User: The target is a DUF4258 domain-containing protein from Gemmataceae.

Target sequence: MAQFLWIDWNQAKLAMHHLSTDEVEFAWEHRRDVAEWDEPEPGVESYGRVPNGRWVKIIWRHNGLGDEDLVFVITAYHVPVPPGRINH

Starting nanobody, numbered sequentially: QVQLQESGGGLVQAGGSLRLSCAASGRIDIIYIGGWFRQAPGKEREFVAAIVAIGDRTYDADSVKGRFAISRDNAKNTVYLQMNSLKPEDTAVYYCAARAIIPTGDSPKFKIYWGQGTQVTVSS

Here is the predicted structure of the unmutated complex.
């Protein structure tokens, strides 16, 4: 189970996009990862649904010292349809 | 920025104990995880332990599990490493480290800050 690191900075980012940390954690736990990069800083682009069924895009990274399972959400916001999902 | 000051190193007999301290100053609000690394002569720097800034989750390297414990005093902005049952192979320079997020306009920057190091010597 992932542990999320919330600080004032990333909580403010979510609030700008009208998302709660609970909504983003839910979407993250049920996510599909679509891209991952190491430069200039590590990051992952993922898509998941919040409890009300709306899709959100999540930009996040693993963000610890050493070998730990910490998740730092950089930003998240609602999207109409995730990439690669055309029908259904 | 962030400045880290270690203390508590020294010479100790095998089986003994030491407590290292790492006091943070400057922009401490941007620190989200603190920890300790060590480097013995002729070896690469290795991870020892880490603690998150919010909450109480800690992480230990296998080589020190059960012997070392990391903790934090938020009021003093200080991270501690309690080292028990010390062995000669624990001899190293111990470095405090902190990961921080520096907010910038569109993208944050992630940075690691290091202390100057403190020598721990365990005699047999």
């Amino acid at each position: 189970m992932a542990q999320f690191l919330w600080i004032d900075w990333n909580q403010a980012k979510l609030a700008m996009h009208h998302l709660s940390t609970d909504e983003v954690e839910f979407a993250w736990e049920h996510r599909r990862d679509v891209a991952e990069w190491d430069e200039p800083e590590p990051g992952v682009e993922s898509y998941g649904r919040v409890p009300n069924g709306r899709w959100v895009k999540i930009i996040w990274r693993h963000n610890g010292l050493g070998d730990e399972d910490l998740v730092f959400v950089i930003t998240a916001y609602h999207v109409p349809v995730p990439p690669g999902r055309i029908n259904h | 920025q962030v400045q880290l000051q270690e203390s508590g190193g020294g010479l100790v007999q095998a089986g003994g104990s030491l407590r290292l301290s790492c006091a943070a100053s400057g922009r401490i609000d941007i620190i989200y995880i603190g920890g300790w690394f060590r480097q013995a002569p002729g070896k690469e720097r290795e991870f020892v332990a880490a603690i998150v800034a919010i909450g109480d989750r800690t992480y230990d390297a296998d080589s020190v599990k059960g012997r070392f414990a990391i903790s934090r005093d938020n009021a003093k902005n200080t991270v501690y490493l309690q080292m028990n049952s010390l062995k000669p192979e624990d001899t190293a320079v111990y470095y405090c480290a902190a990961r921080a997020i520096i907010p910038t306009g569109d993208s944050p920057k992630f940075k690691i800050y290091w202390g100057q190091g403190t020598q721990v010597t365990v005699s047999s």

Model: Every structure and binding outcome here is a computed prediction, not a measurement.

User: What does R99K/F110D do, both in CDR3?

Model: It is predicted to be harmful. The binder's Arg99 lay against target Leu65, near the like-charged Arg61, while Phe110 covered target Arg61, Asn63, Phe72 and Ile74. The mutant cannot be placed reliably, so its contacts are unknown. Aspartate plausibly suits that partly hydrophobic patch poorly.

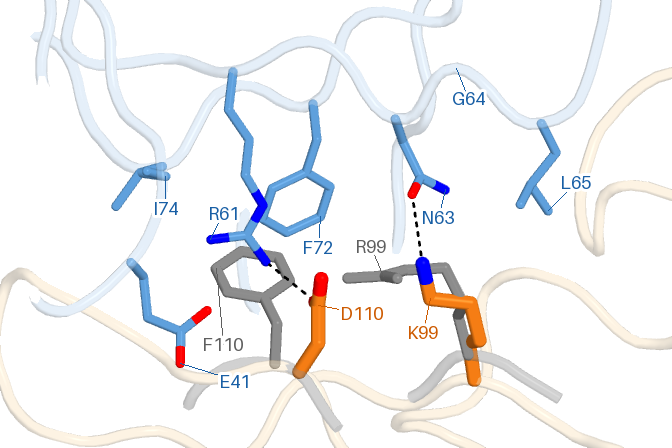
F110D/R99K near target Arg61, Leu65 and Phe72, with old side chains gray, new ones orange and target residues blue. The close-ups each come from a single predicted structure, whose polar contacts are dashed; some don't hold up in repeat predictions, and the text doesn't count them.

User: And Y32H/A97F/R99D/F110T?

Model: The modelled interaction gets weaker, with no dependable pose. In CDR1, Tyr32 touched target Leu5 and hydrogen-bonded to Asn63, while CDR3's Ala97 grazed target Leu65. Asp99 might complement target Arg61, but these combined changes cannot test that.

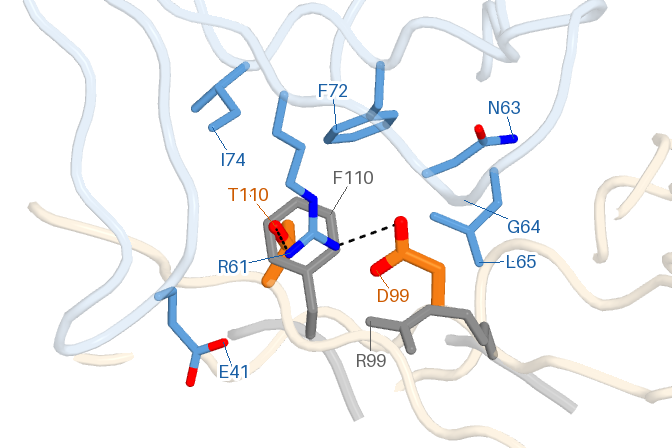
F110T/R99D near target Arg61, Leu65 and Phe72.

User: What about F110E alone?

Model: This mutant is expected to be a weaker binder, and its placement is uncertain. Although target Arg61 offers an opposite charge, glutamate probably cannot replace the ring's hydrophobic contact with target Phe72 and Ile74.

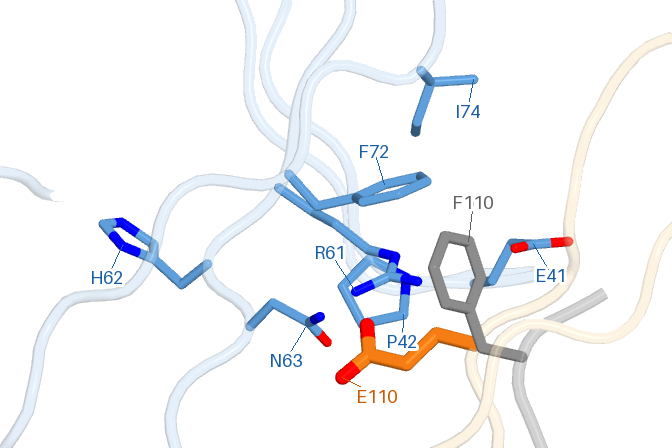
F110E near target Arg61, Phe72 and Ile74.

User: How does G35S/I101Q fare?

Model: The pair is predicted to be harmful, and no trustworthy pose emerges. CDR1's Gly35 only brushed target Leu65, whereas CDR3's Ile101 rested on target Trp9 and Phe72. A polar amide may fit those rings badly, though serine could contribute.

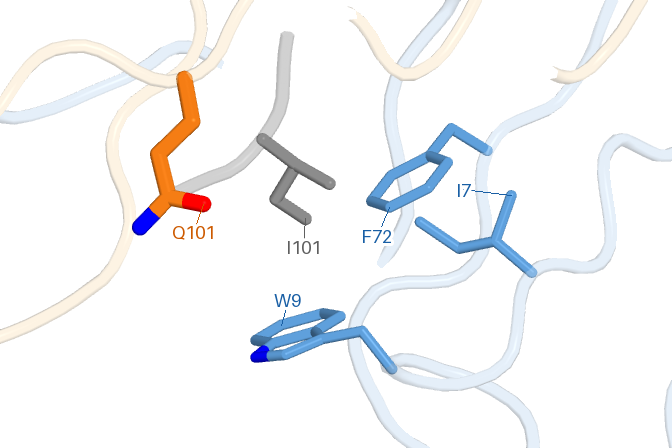
I101Q near target Ile7, Trp9 and Phe72.

User: Suppose it is R57K/F110E?

Model: The modelled interaction weakens, leaving the binding geometry unresolved. CDR2's Arg57 had contacted target Gln3. Since F110E is unfavorable by itself, this says little about lysine.

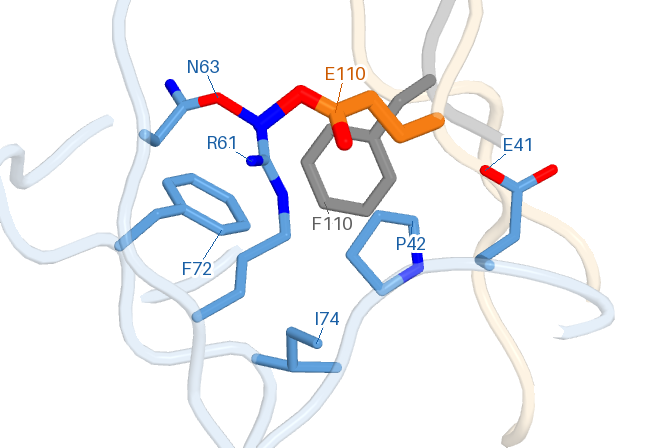
F110E near target Glu41, Arg61 and Phe72.

User: And G35P/A50I/R57V/I101F?

Model: A weaker binder is expected, without a credible pose. CDR2's Ala50 sat against target Leu65. Larger side chains at binder positions 50 and 101 could crowd the interface, and proline could distort the backbone, but these effects cannot be separated.

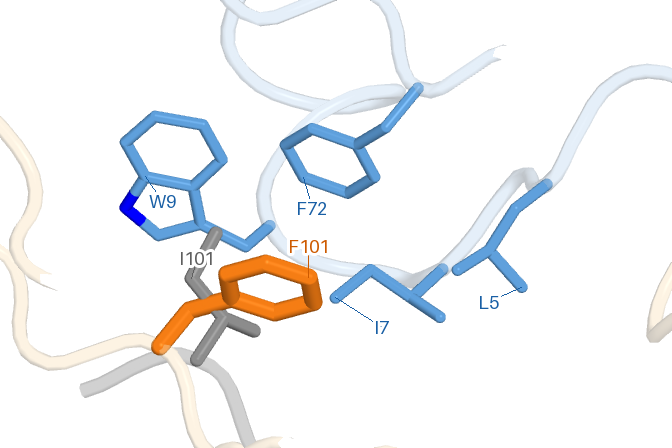
I101F near target Ile7, Trp9 and Phe72.

User: What happens with G35L?

Model: It is predicted to be harmless, with no real gain. Like glycine, leucine only skims target Leu65. Contacts elsewhere shuffle: the binder's Tyr59 reaches that leucine, for instance, while Ile33 leaves it. The starting design remains the current lead.

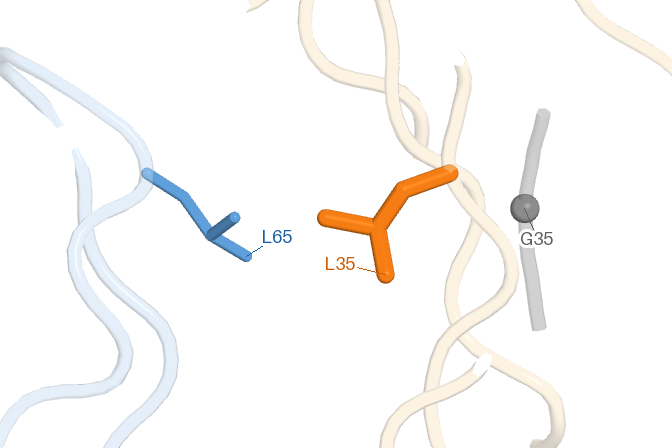
G35L beside target Leu65.

User: What about V52I/R57Y in CDR2?

Model: The modelled interaction gets stronger, making this the current lead. The binder's Val52 hardly reached target Gln3, but the longer Ile52 lies against both Gln3 and Leu70. Tyr57 keeps arginine's contact with Gln3. Fuller packing is a likely reason, though neither substitution is tested alone.

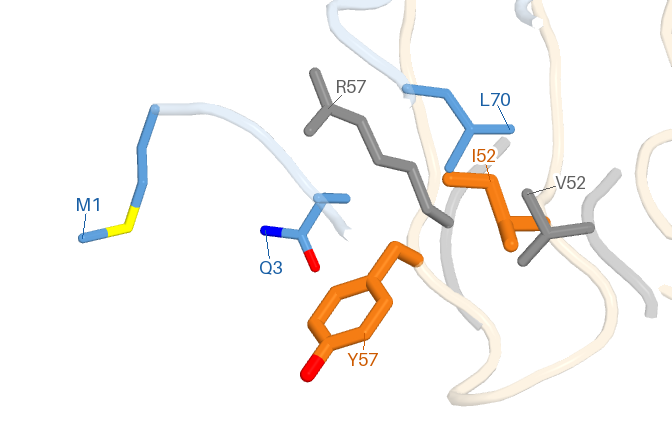
R57Y/V52I near target Met1, Gln3 and Leu70.

User: And P103V in CDR3?

Model: It is predicted to be helpful and joins the current lead. Valine rests on target Trp9, as proline did, and the binder's Gly105 gains a backbone hydrogen bond to that tryptophan. Removing proline's constraint may let the loop settle better. Meanwhile, the binder's Tyr32 trades target Asn63 for Ile7.

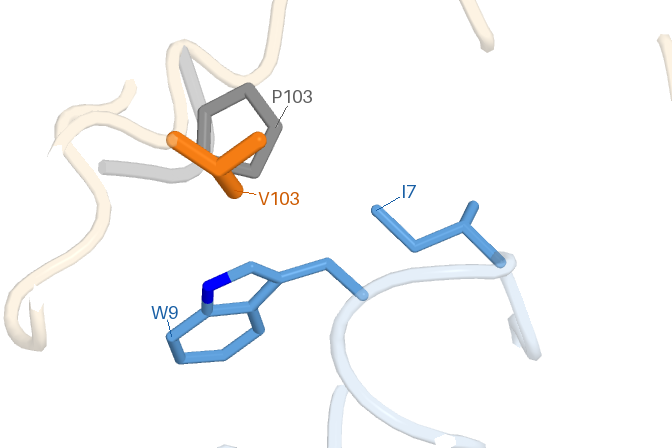
P103V near target Ile7 and Trp9.

User: How about I54F/G55N/P108F/I112R?

Model: This is expected to be a stronger binder and becomes the current lead. In CDR2, Phe54 sits on target Leu5, which isoleucine only grazed, and Asn55 hydrogen-bonds to target Gln3, where glycine had no steady contact. In CDR3, Phe108 adds target Phe72 to proline's partners, Trp9 and Ile74. Arg112 keeps isoleucine's contact with target Leu65 and bonds to its backbone. The binder's Tyr32 also returns to target Asn63. Both aromatic packing and hydrogen bonding may contribute.

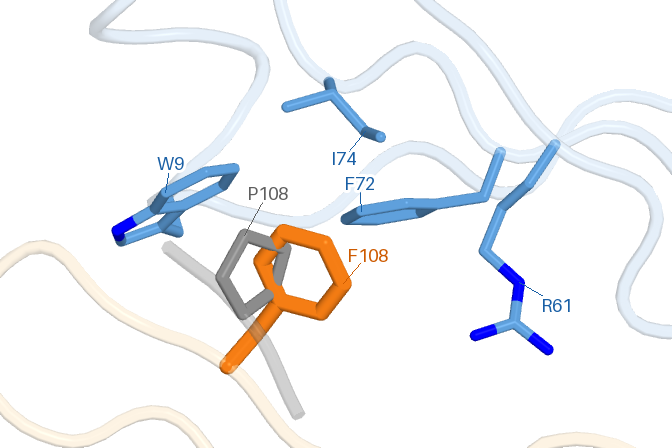
P108F near target Trp9, Phe72 and Ile74.

User: What does A97G do?

Model: The modelled interaction is essentially unchanged, so the current lead stays. The binder's Ala97 now leans on target Leu65, and glycine loosens that contact. Arg112 also stops packing there, while Ala50 gains contact with target Glu68. The methyl group appears dispensable.

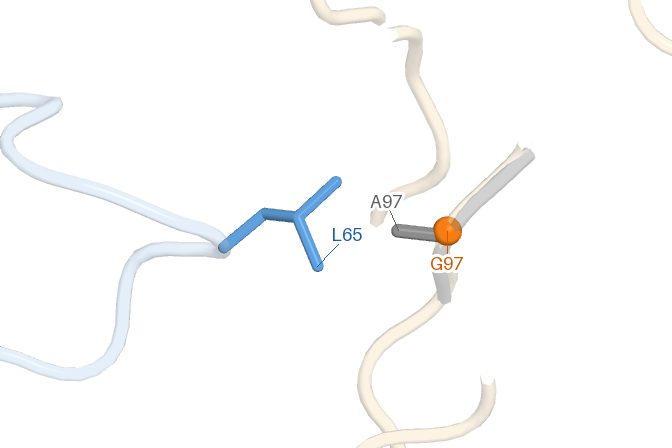
A97G beside target Leu65.

User: And Y32Q/G35M/V103L/S107M?

Model: The set is predicted to be very harmful. The binder's Tyr32 contacted target Leu5, Asn63 and Leu70, hydrogen-bonding to Asn63 and its backbone; glutamine merely brushes Leu5. Met35 still skims target Leu65, Leu103 stays on target Trp9, and Met107 loses serine's faint contact with it. Losing tyrosine is the likeliest cause, though it is not isolated.

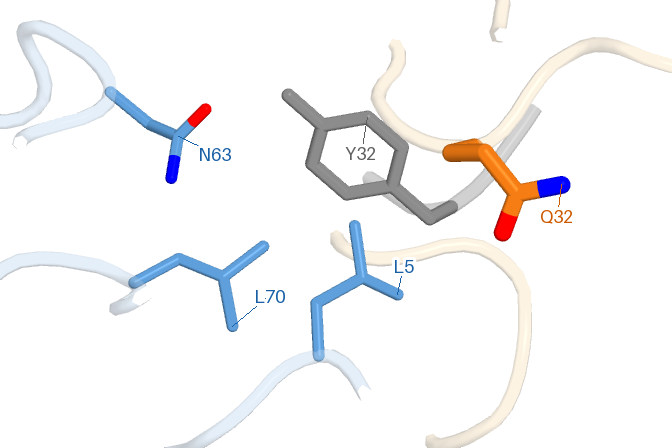
Y32Q near target Leu5, Asn63 and Leu70.

User: What about Y32D/F54W/Y59H/G105F?

Model: A much weaker binder is expected, with no reliable placement. The binder's Tyr32 and Phe54 had shared target Leu5, Tyr59 met target Glu68, and Gly105 bonded to target Trp9. Aspartate seems ill suited beside leucines, but any of these substitutions could matter.

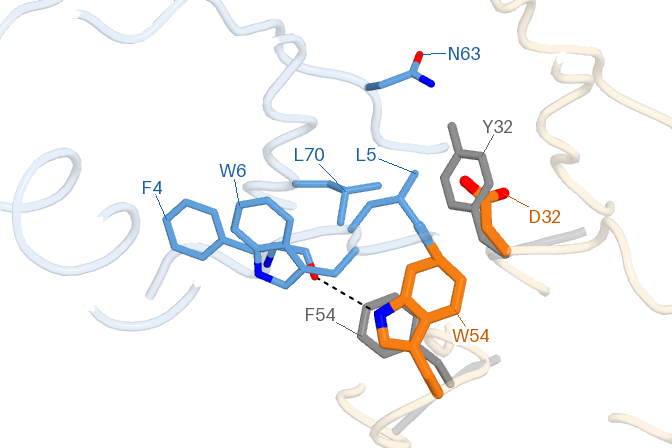
Y32D/F54W near target Leu5, Asn63 and Leu70.

User: How does G34I in CDR1 fare?

Model: It is predicted to be harmless but is not carried forward. Isoleucine, like glycine, makes only glancing contact with target Leu65. The binder's Gly105 loses its bond to target Trp9, suggesting that bond is not essential.

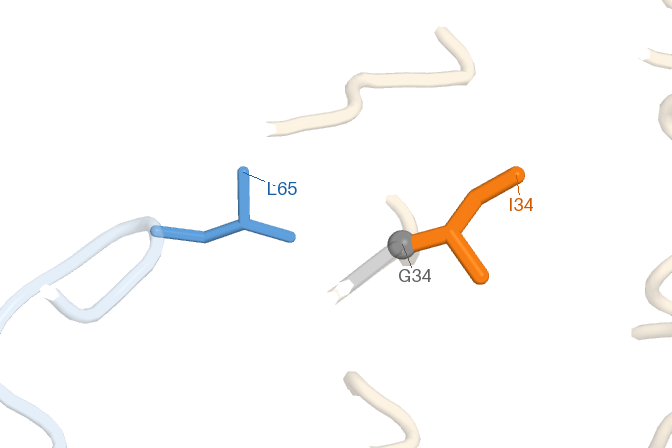
G34I beside target Leu65.

User: And I33V/F54T/Y57K/G105R?

Model: The modelled interaction gets far weaker. The binder's Val33 and Lys57 keep their contacts with target Leu65 and Gln3, respectively, but Thr54 scarcely reaches target Leu5, and Arg105 loses glycine's bond to target Trp9. The salt bridge from binder Asp106 to target Lys13 also disappears. These losses probably add up.

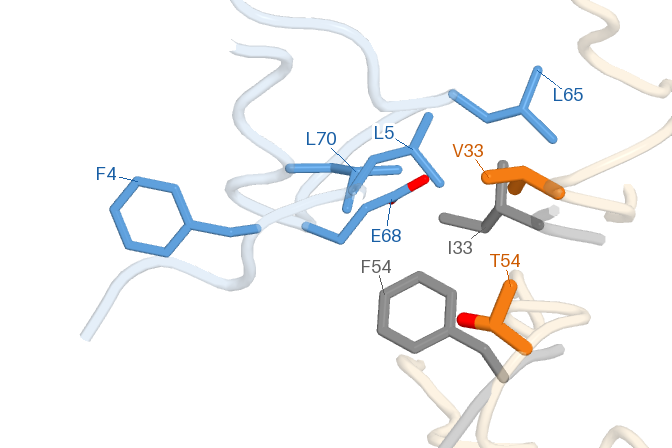
I33V/F54T near target Leu5, Leu65 and Leu70.

User: What happens with Y32N/A50K/R99Y/R112N?

Model: It is predicted to be strongly harmful, despite new polar contacts. The binder's Lys50 bonds to the backbone of target Leu65 and forms a salt bridge with Asp69. Tyr99 removes the like charge near target Arg61 and hydrogen-bonds to Asn63. However, Asn32 gives up tyrosine's contacts, only grazing target Ile7, Asn112 loses arginine's grip on target Leu65, and Phe54 leaves target Leu5. The losses apparently outweigh the gains.

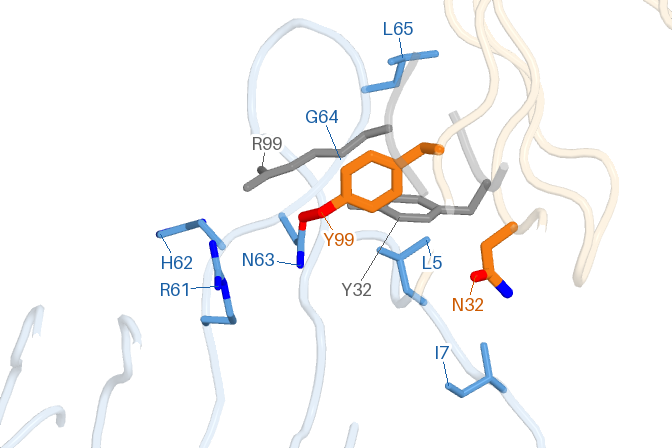
R99Y/Y32N near target Leu5, Arg61 and Asn63.

User: And I33F in CDR1?

Model: This mutant is expected to be a far weaker binder. Phenylalanine contacts target Leu65, as isoleucine did, but the binder's Tyr32 loses its bond to the backbone of target Asn63, and Arg99 switches its backbone bond from target Gly64 to Asn63. The ring may displace its neighbors, though these shifts hardly explain so large a drop.

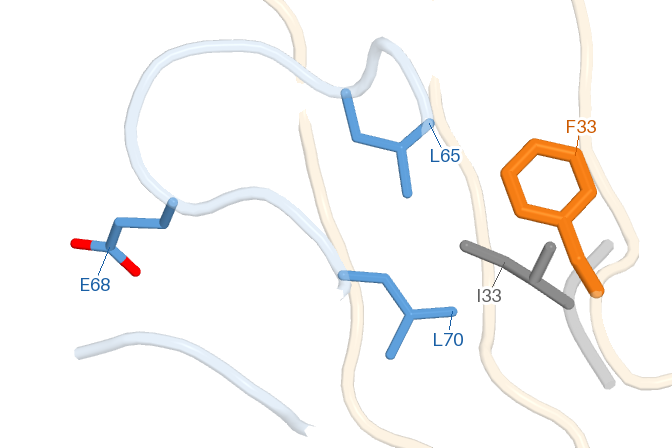
I33F near target Leu65, Glu68 and Leu70.

User: Which design comes out best overall?

Model: The one carrying V52I/I54F/G55N/R57Y/P103V/P108F/I112R. It is expected to be a much stronger binder than the start, and its interface is modelled with confidence.

Final sequence: QVQLQESGGGLVQAGGSLRLSCAASGRIDIIYIGGWFRQAPGKEREFVAAIIAFNDYTYDADSVKGRFAISRDNAKNTVYLQMNSLKPEDTAVYYCAARAIIVTGDSFKFKRYWGQGTQVTVSS

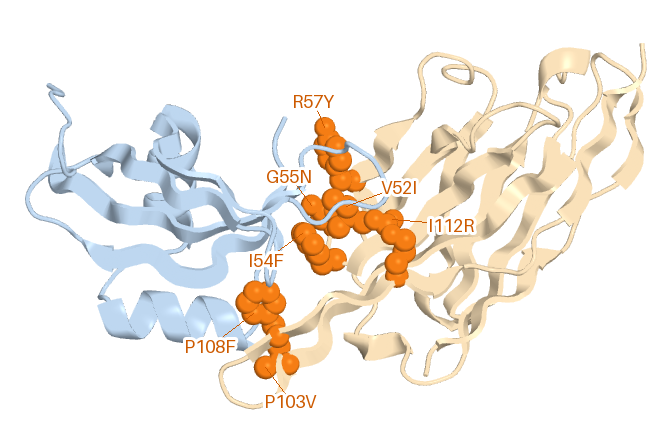
The final complex, with the target pale blue, the binder pale orange and side chains that differ from the start as orange spheres.

User: What does this target want from a binder?

Model: The predictions favor hydrophobic cover for the target's Trp9, Phe72 and Ile74 patch, supplied by the binder's Ile101, Val103, Phe108 and Phe110, with Asp106 pairing with target Lys13 nearby. They favor Tyr32 and Phe54 against target Leu5, with that tyrosine also bonding to target Asn63. Around target Gln3, they favor packing from the binder's Ile52 and Tyr57 and a hydrogen bond from Asn55. Target Leu65 is held by the binder's Ile33, framework Phe37 and Arg112, while binder positions 34, 35 and 97 tolerate some change without gain.

The clearest things to avoid are glutamate at binder position 110 and phenylalanine at 33. Replacing Tyr32 also fares poorly every time, though always alongside other substitutions. Of the favorable changes, only P103V is supported on its own; the others are supported as groups.